An isoleucine set between a tyrosine and a proline gave one loop of the target a conspicuous hydrophobic patch. The target was an FHA domain-containing protein from Eubacteriales, and the binder was a helical minibinder of 72 residues. All structures and binding outcomes described here were computed, not measured.

Target sequence: MALTRCPNGHLFDARMHGSICPVCHMVTKSAREPEPIEPVHGLLESKLLYEEIDPVCGWLACIEGARQGQSFTIHAGKNFIGRADDMDIRLYGDDMIARRNHAIIAYDSKNRQFMLIPGESEGMLYLEGTAIYIPTELLDMQVIQLGRTKLLFRPLCGTNFAWEASGGMETVEDTPMFGLYR

Starting binder sequence: SFSNLSAEEIIEFFSSLYTILEKEKKNGILSEEEVQEIMAIAFMEIIRSDDNEDNISLLFKLYSILPRAFQQ

This is the structural model for those sequences.
Amino acid sequence: MALTRCPNGHLFDARMHGSICPVCHMVTKSAREPEPIEPVHGLLESKLLYEEIDPVCGWLACIEGARQGQSFTIHAGKNFIGRADDMDIRLYGDDMIARRNHAIIAYDSKNRQFMLIPGESEGMLYLEGTAIYIPTELLDMQVIQLGRTKLLFRPLCGTNFAWEASGGMETVEDTPMFGLYR
Amino acid sequence: SFSNLSAEEIIEFFSSLYTILEKEKKNGILSEEEVQEIMAIAFMEIIRSDDNEDNISLLFKLYSILPRAFQQ
Repeated sequence: MALTRCPNGHLFDARMHGSICPVCHMVTKSAREPEPIEPVHGLLESKLLYEEIDPVCGWLACIEGARQGQSFTIHAGKNFIGRADDMDIRLYGDDMIARRNHAIIAYDSKNRQFMLIPGESEGMLYLEGTAIYIPTELLDMQVIQLGRTKLLFRPLCGTNFAWEASGGMETVEDTPMFGLYR
Repeated sequence: SFSNLSAEEIIEFFSSLYTILEKEKKNGILSEEEVQEIMAIAFMEIIRSDDNEDNISLLFKLYSILPRAFQQ
């Protein structure tokens, strides 16, 4: 595949068009070669400048267990934890962790608070060594245990920082750079 | 189920449920573990709802009205 792409994000098969972007034409190579900069404009209107980004709100670091040393990001809303590939936080290598929804970490961007929530699975969930059965606030430096895995929690967002505090932008739900996500 | 209830109605339900369960616990009819299990089931109904981030704020409000006795 002779890939080719305007930096505008227009990908096209160069086999089809030679190395000539149907748009920019440079030769890839824009032909009229004038607008190649749209790629550089990569900016541009159509381009990724407006692509949604889901900003990180905090982290987990595995401090004990099969994934010791690995980190995971937490984002606004619900973050599902389990072994299955469709979990937000995927903890392979510990068969005592449920495949789906062993636990949930939720970040409330309105109140800037994290909650640790037992899932519907049969696995136990511990916070600071105590089993929890109802949603419980999750605080900086607390340790969560699922199966044989221990995870240390560190927030980014909270009293001192939040993405939506960057202010004045009309945060239409479709403006994720500074926006609120679900 | 909670799909047709407002946040305030859900808060009232949880407050009433908690009050009833604590009374039954004081009367020796329910154990502490049984109260925790019933409350956990009620919380799962909110978590299963597909309402968006408003449900997360509701979880925090509900958590704040429960006594620490539910936590070991």

That isoleucine, Ile134, lay against the binder's Phe43 and Phe70. The binder's second helix also reached the target's Lys78, Ile117 and Glu120, while its third helix lay across the strands bearing Ala106, Asp108, Gln113 and Met115. Each trial was made on, and compared with, the best design so far, called the parent sequence.

Trial 1 combined E53R and F60M in the third helix. Glu53 had hydrogen-bonded to the target's Ser109, and Phe60 had rested on its Asp108, Gln113, Phe114 and Met115. The predicted outcome for engagement of the target was a large loss. The variant could not be placed reliably. A charge reversal near the target's Lys110 or a flexible chain in place of the ring could each have been responsible.

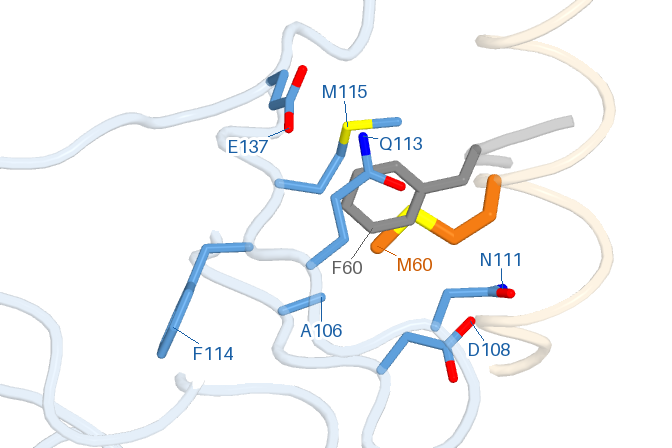
F60M beside target Asp108, Gln113, Phe114 and Met115, with the old side chain gray, the new one orange and target residues blue. Here and below, any dashes link polar atoms that lie close in one sampled model; the text goes by what most predictions agree on, which may be fewer bonds.

Trial 2 paired A40V in the second helix with F70N in the tail. Ala40 had grazed the target's Tyr133 and Ile134, and Phe70 had leaned on Ile134. The variant was predicted to perform worse than the parent sequence. No dependable binding arrangement emerged. Valine may have crowded the target loop, or polar asparagine may have suited it poorly.

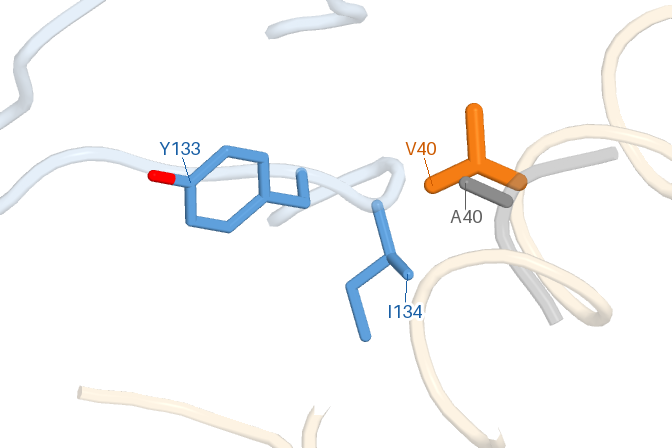
A40V beside target Tyr133 and Ile134.

Trial 3 made P67K in the tail, where the proline had no lasting contact with the target. The computed affinity trailed that of the parent sequence. The complex was too uncertain for contacts to explain this, though proline's rigidity may have helped position the tail.

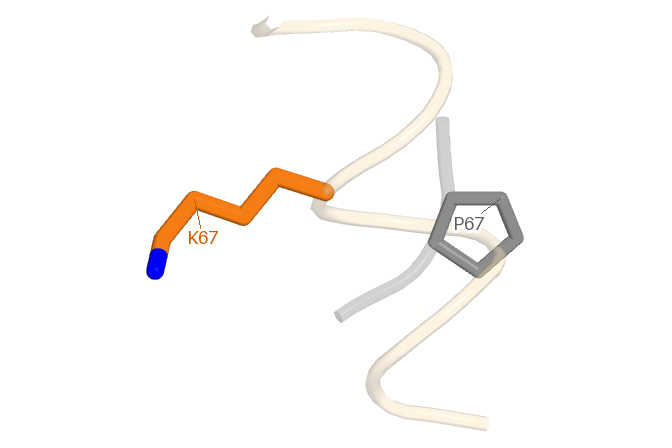
P67K, with no target residue near enough to draw.

Trial 4 modified the second helix through M39L, at a methionine that had only brushed the target's Ile134. Predicted affinity rose, and the mutation was carried forward. Leu39 touched Ile134 just as lightly, but the tail shifted: Phe70 left Ile134, and Gln72 settled against the target's Ile132. The benefit may therefore have been indirect, with leucine altering the packing between helix and tail.

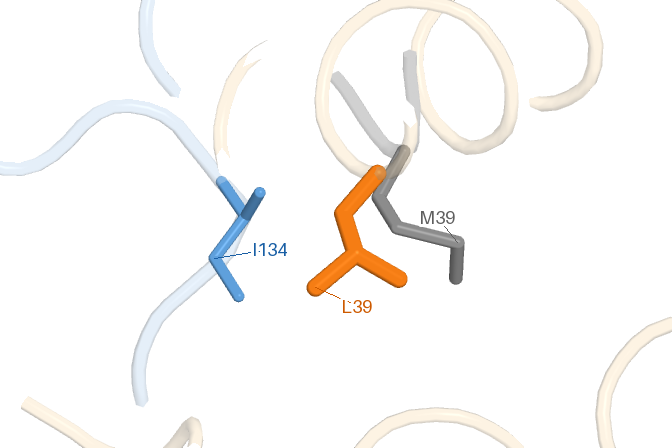
M39L beside target Ile134.

Trial 5 introduced E37L and F60I. Glu37, in the second helix, had no regular partner on the target, while Phe60 had covered the target's Asp108, Gln113, Phe114 and Met115. Once both were introduced, the modelled interaction strengthened, and this variant became the parent sequence. Leu37 stayed clear of the target, and Ile60 exchanged Phe114 for Asn111. The target's Lys78 now hydrogen-bonded to the binder's Asn55 instead of the Ile47 backbone. A compact, branched side chain plausibly fitted the strands better, although E37L may have contributed.

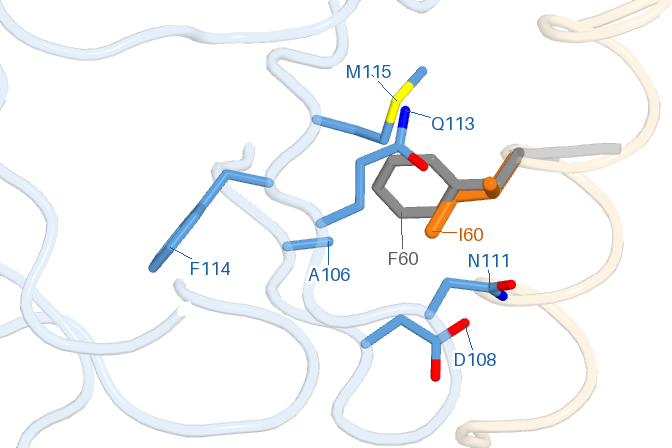
F60I among target Asp108, Asn111, Gln113, Phe114 and Met115.

Trial 6 placed D50I in the loop between the second and third helices, where Asp50 had shared a backbone hydrogen bond with the target's Lys78. In simulations of the complex, the variant bound far less favorably than the parent sequence. It found no well-defined position. Isoleucine may have distorted the turn, and it removed a negative charge near the lysine.

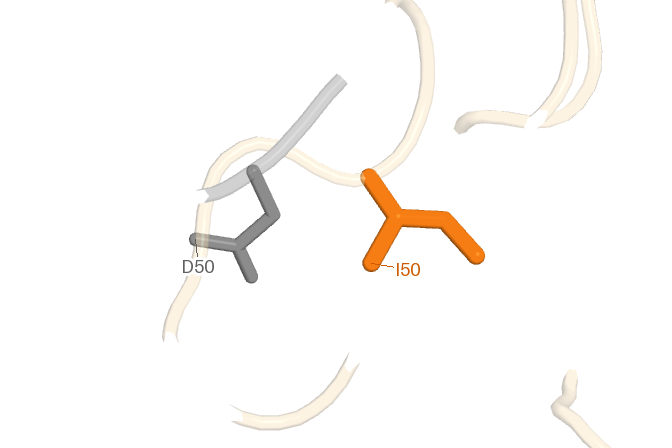
D50I, with no target residue within drawing range.

Trial 7 combined L39F and F43R in the second helix. Leu39 had skimmed the target's Ile134, and Phe43 had packed against both Ile134 and Pro135. The predicted result was a large loss of engagement. No trustworthy complex was obtained. A charged arginine on this hydrophobic patch was the likelier cause, but the added bulk at position 39 could not be excluded.

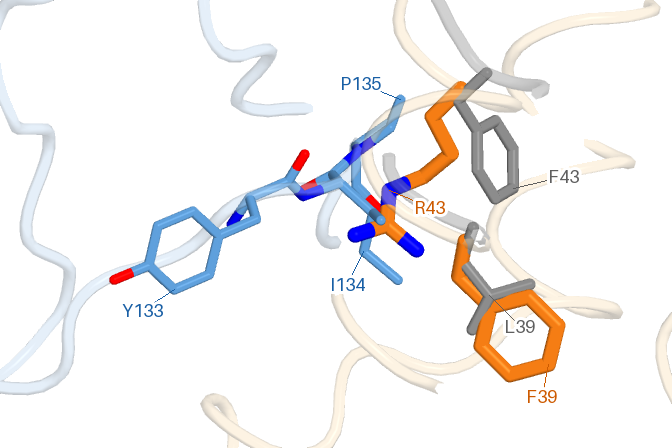
F43R and L39F laid onto the earlier design's pose, beside target Tyr133, Ile134 and Pro135.

Trial 8 made S64M in the third helix, at a serine with no consistent target contact. Against the target, the variant was expected to perform worse than the parent sequence. Met64 just reached the target's Gln113 and Glu137, polar neighbors that probably offered a long hydrophobic chain little burial.

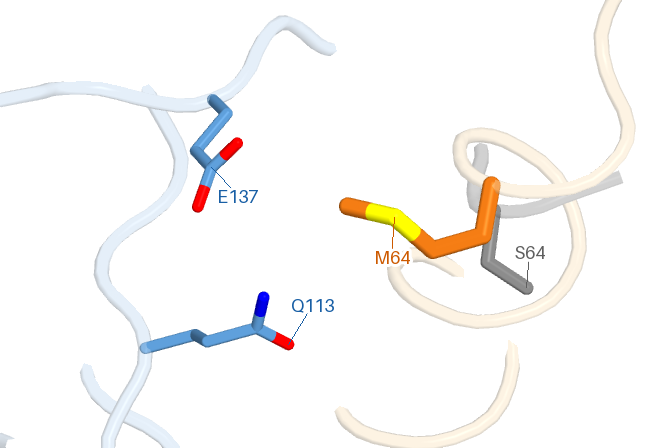
S64M beside target Gln113 and Glu137.

Trial 9 paired N27S in the first helix with M44G in the second. Asn27 had made no stable contact, and Met44 had lain against the target's Glu120. The computed affinity about equaled that of the parent sequence, which was retained. Neither new residue engaged the target, suggesting that the methionine's contact was worth little.

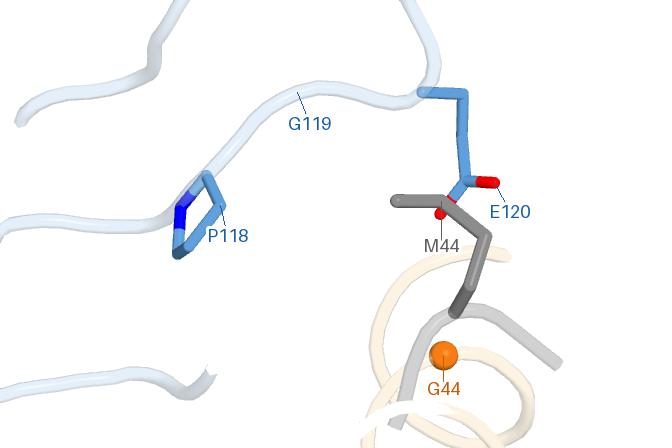
M44G beside target Pro118, Gly119 and Glu120.

Trial 10 altered the end of the second helix through R48K. Arg48 had both packed against the target's Glu120 and formed a salt bridge with it. Predicted affinity held roughly steady, and the mutation was not kept. Lys48 preserved the packing without the bridge, and the hydrogen bond to the target's Lys78 moved from Asn55 back to the Ile47 backbone. The bridge seemed dispensable, as solvent-exposed ion pairs often are.

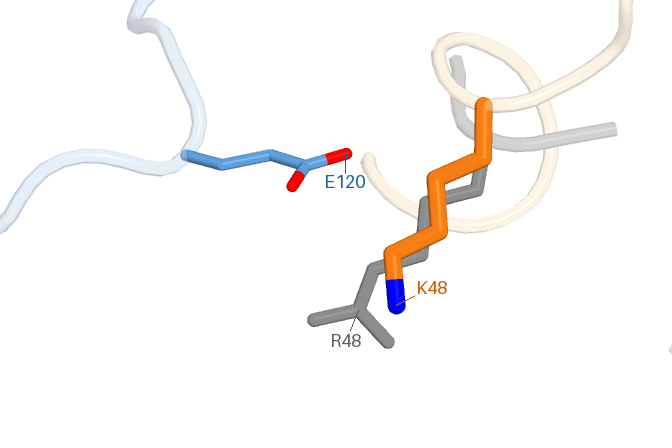
R48K beside target Glu120.

Trial 11 brought together L39M and D51E. Leu39 had lightly touched the target's Ile134, and Asp51, in the connecting loop, had formed a salt bridge with its Lys78. With these in place, the modelled interaction weakened greatly. Met39 still grazed Ile134, but Glu51 lost the bridge despite keeping the charge. The binder's Asn55 also released Lys78 and Ile60 left the target's Asn111, while Phe70 returned to Ile134 and Ser57 gained a backbone hydrogen bond to the target's Asp108. Aspartate's shorter reach may have suited Lys78, though undoing M39L probably cost something too.

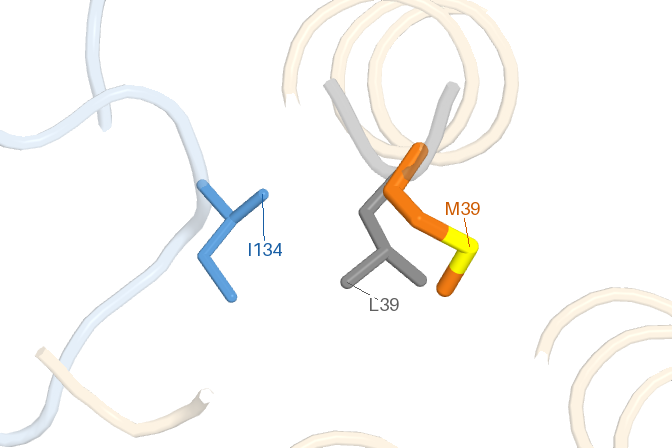
L39M beside target Ile134.

Trial 12 combined L39R with L66V, just past the third helix. Both leucines had sat at the fringe of the target's Ile134. In simulations, the variant bound much less favorably than the parent sequence. Its placement was unresolved. A charge beside the hydrophobic patch, or looser packing around the shorter valine, might account for this.

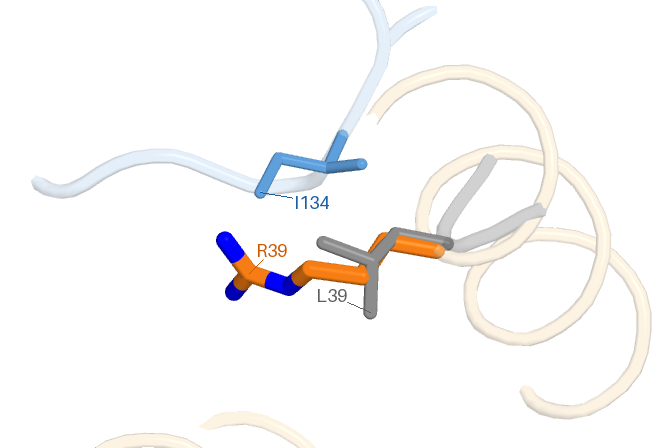
L39R laid onto the earlier design's pose, beside target Ile134.

Trial 13 paired L39M with D51H, again replacing the leucine near the target's Ile134 and the aspartate bridged to its Lys78. The outcome for predicted engagement was a large loss. Met39 kept a glancing contact, and His51 found no steady partner. Two different replacements of Asp51 had now broken the bridge, which pointed to its importance, but both came with L39M, so its share remained uncertain.

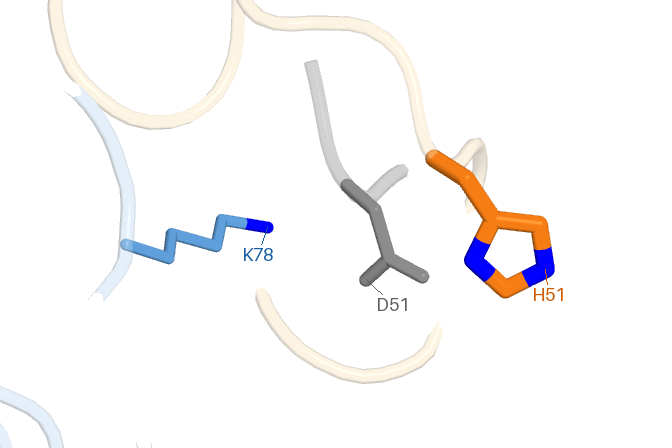
D51H beside target Lys78.

Trial 14 introduced I60V and, at the C-terminus, Q72M. Ile60 had contacted the target's Asp108, Asn111, Gln113 and Met115, while Gln72 by then only brushed its Ala131. The variant was predicted to perform better than the parent sequence and replaced it. Val60 kept the same partners, and Met72 packed against the target's Thr130. The smaller branched residue may have sat more comfortably, the methionine may have anchored the tail, or both.

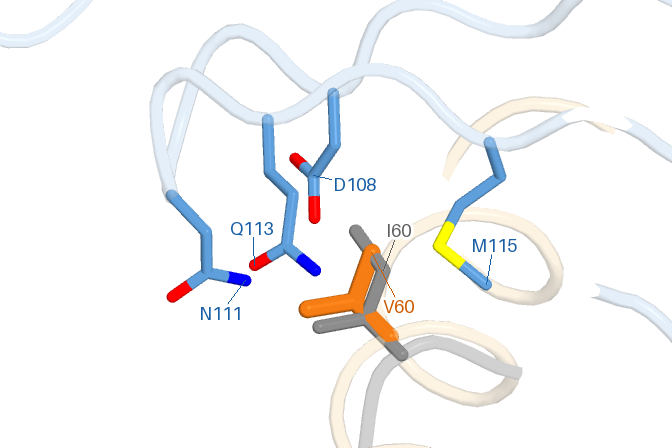
I60V among target Asp108, Asn111, Gln113 and Met115.

Trial 15 made M44G alone, removing the side chain that had rested on the target's Glu120. The expected affinity was about equal to that of the parent sequence, so methionine stayed. Gly44 made no lasting contact, supporting the inference that this packing added little.

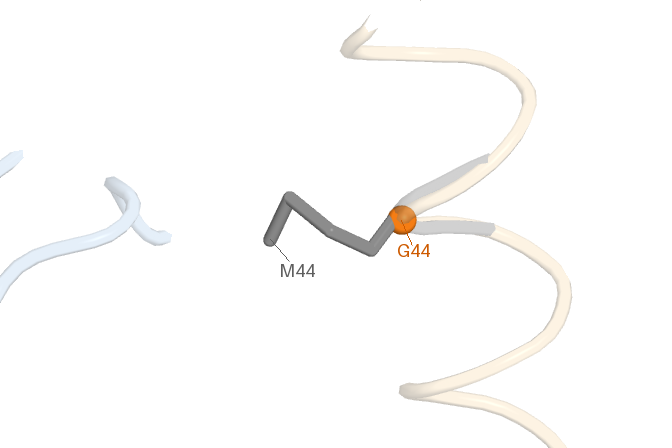
M44G with the old binder laid onto the new pose and no target residue near enough to draw.

The best design overall came from trial 14 and carried E37L, M39L, F60V and Q72M. It was predicted to bind far better than the starting design, with a confidently modelled interface.

Final binder sequence: SFSNLSAEEIIEFFSSLYTILEKEKKNGILSEEEVQLILAIAFMEIIRSDDNEDNISLLVKLYSILPRAFQM

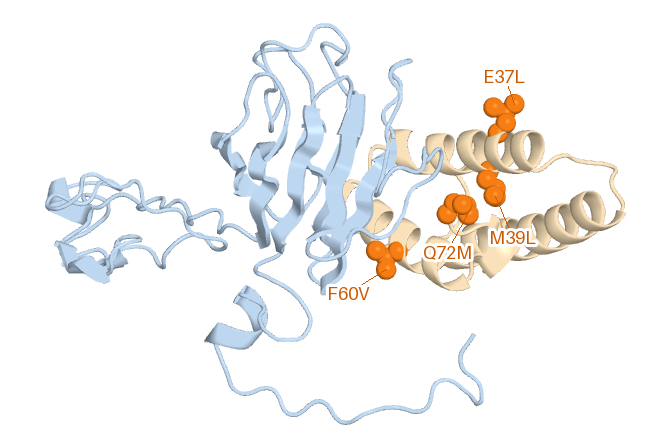
The final complex, with the target pale blue, the binder pale orange and side chains that differ from the start as orange spheres.

The predictions favored hydrophobic cover for the target loop around Ile134. The binder supplied it with Phe43 on Ile134 and Pro135, small Ala40 on Tyr133, Leu66 on Ile134 and Met72 on Thr130, with leucine preferred at the peripheral position 39. Over the target's strands, the favored designs had a compact, branched residue at binder position 60, alongside Ile47, Ile56 and Tyr63, which were never varied. On the polar side, the predictions favored keeping the binder's Asp50 and Asp51 near the target's Lys78. Binder Asp54 and Ser57, paired with target Lys110 and Asp108 respectively, persisted but went untested. Binder positions 44 and 48, facing Glu120, tolerated the changes tried.

The predictions disfavored isoleucine at binder position 50, methionine at 64 and lysine in place of Pro67. With less certainty, because these mutations came in pairs, they also argued against replacing Asp51, reversing the charge of Glu53, or setting arginine against the target's Ile134 patch.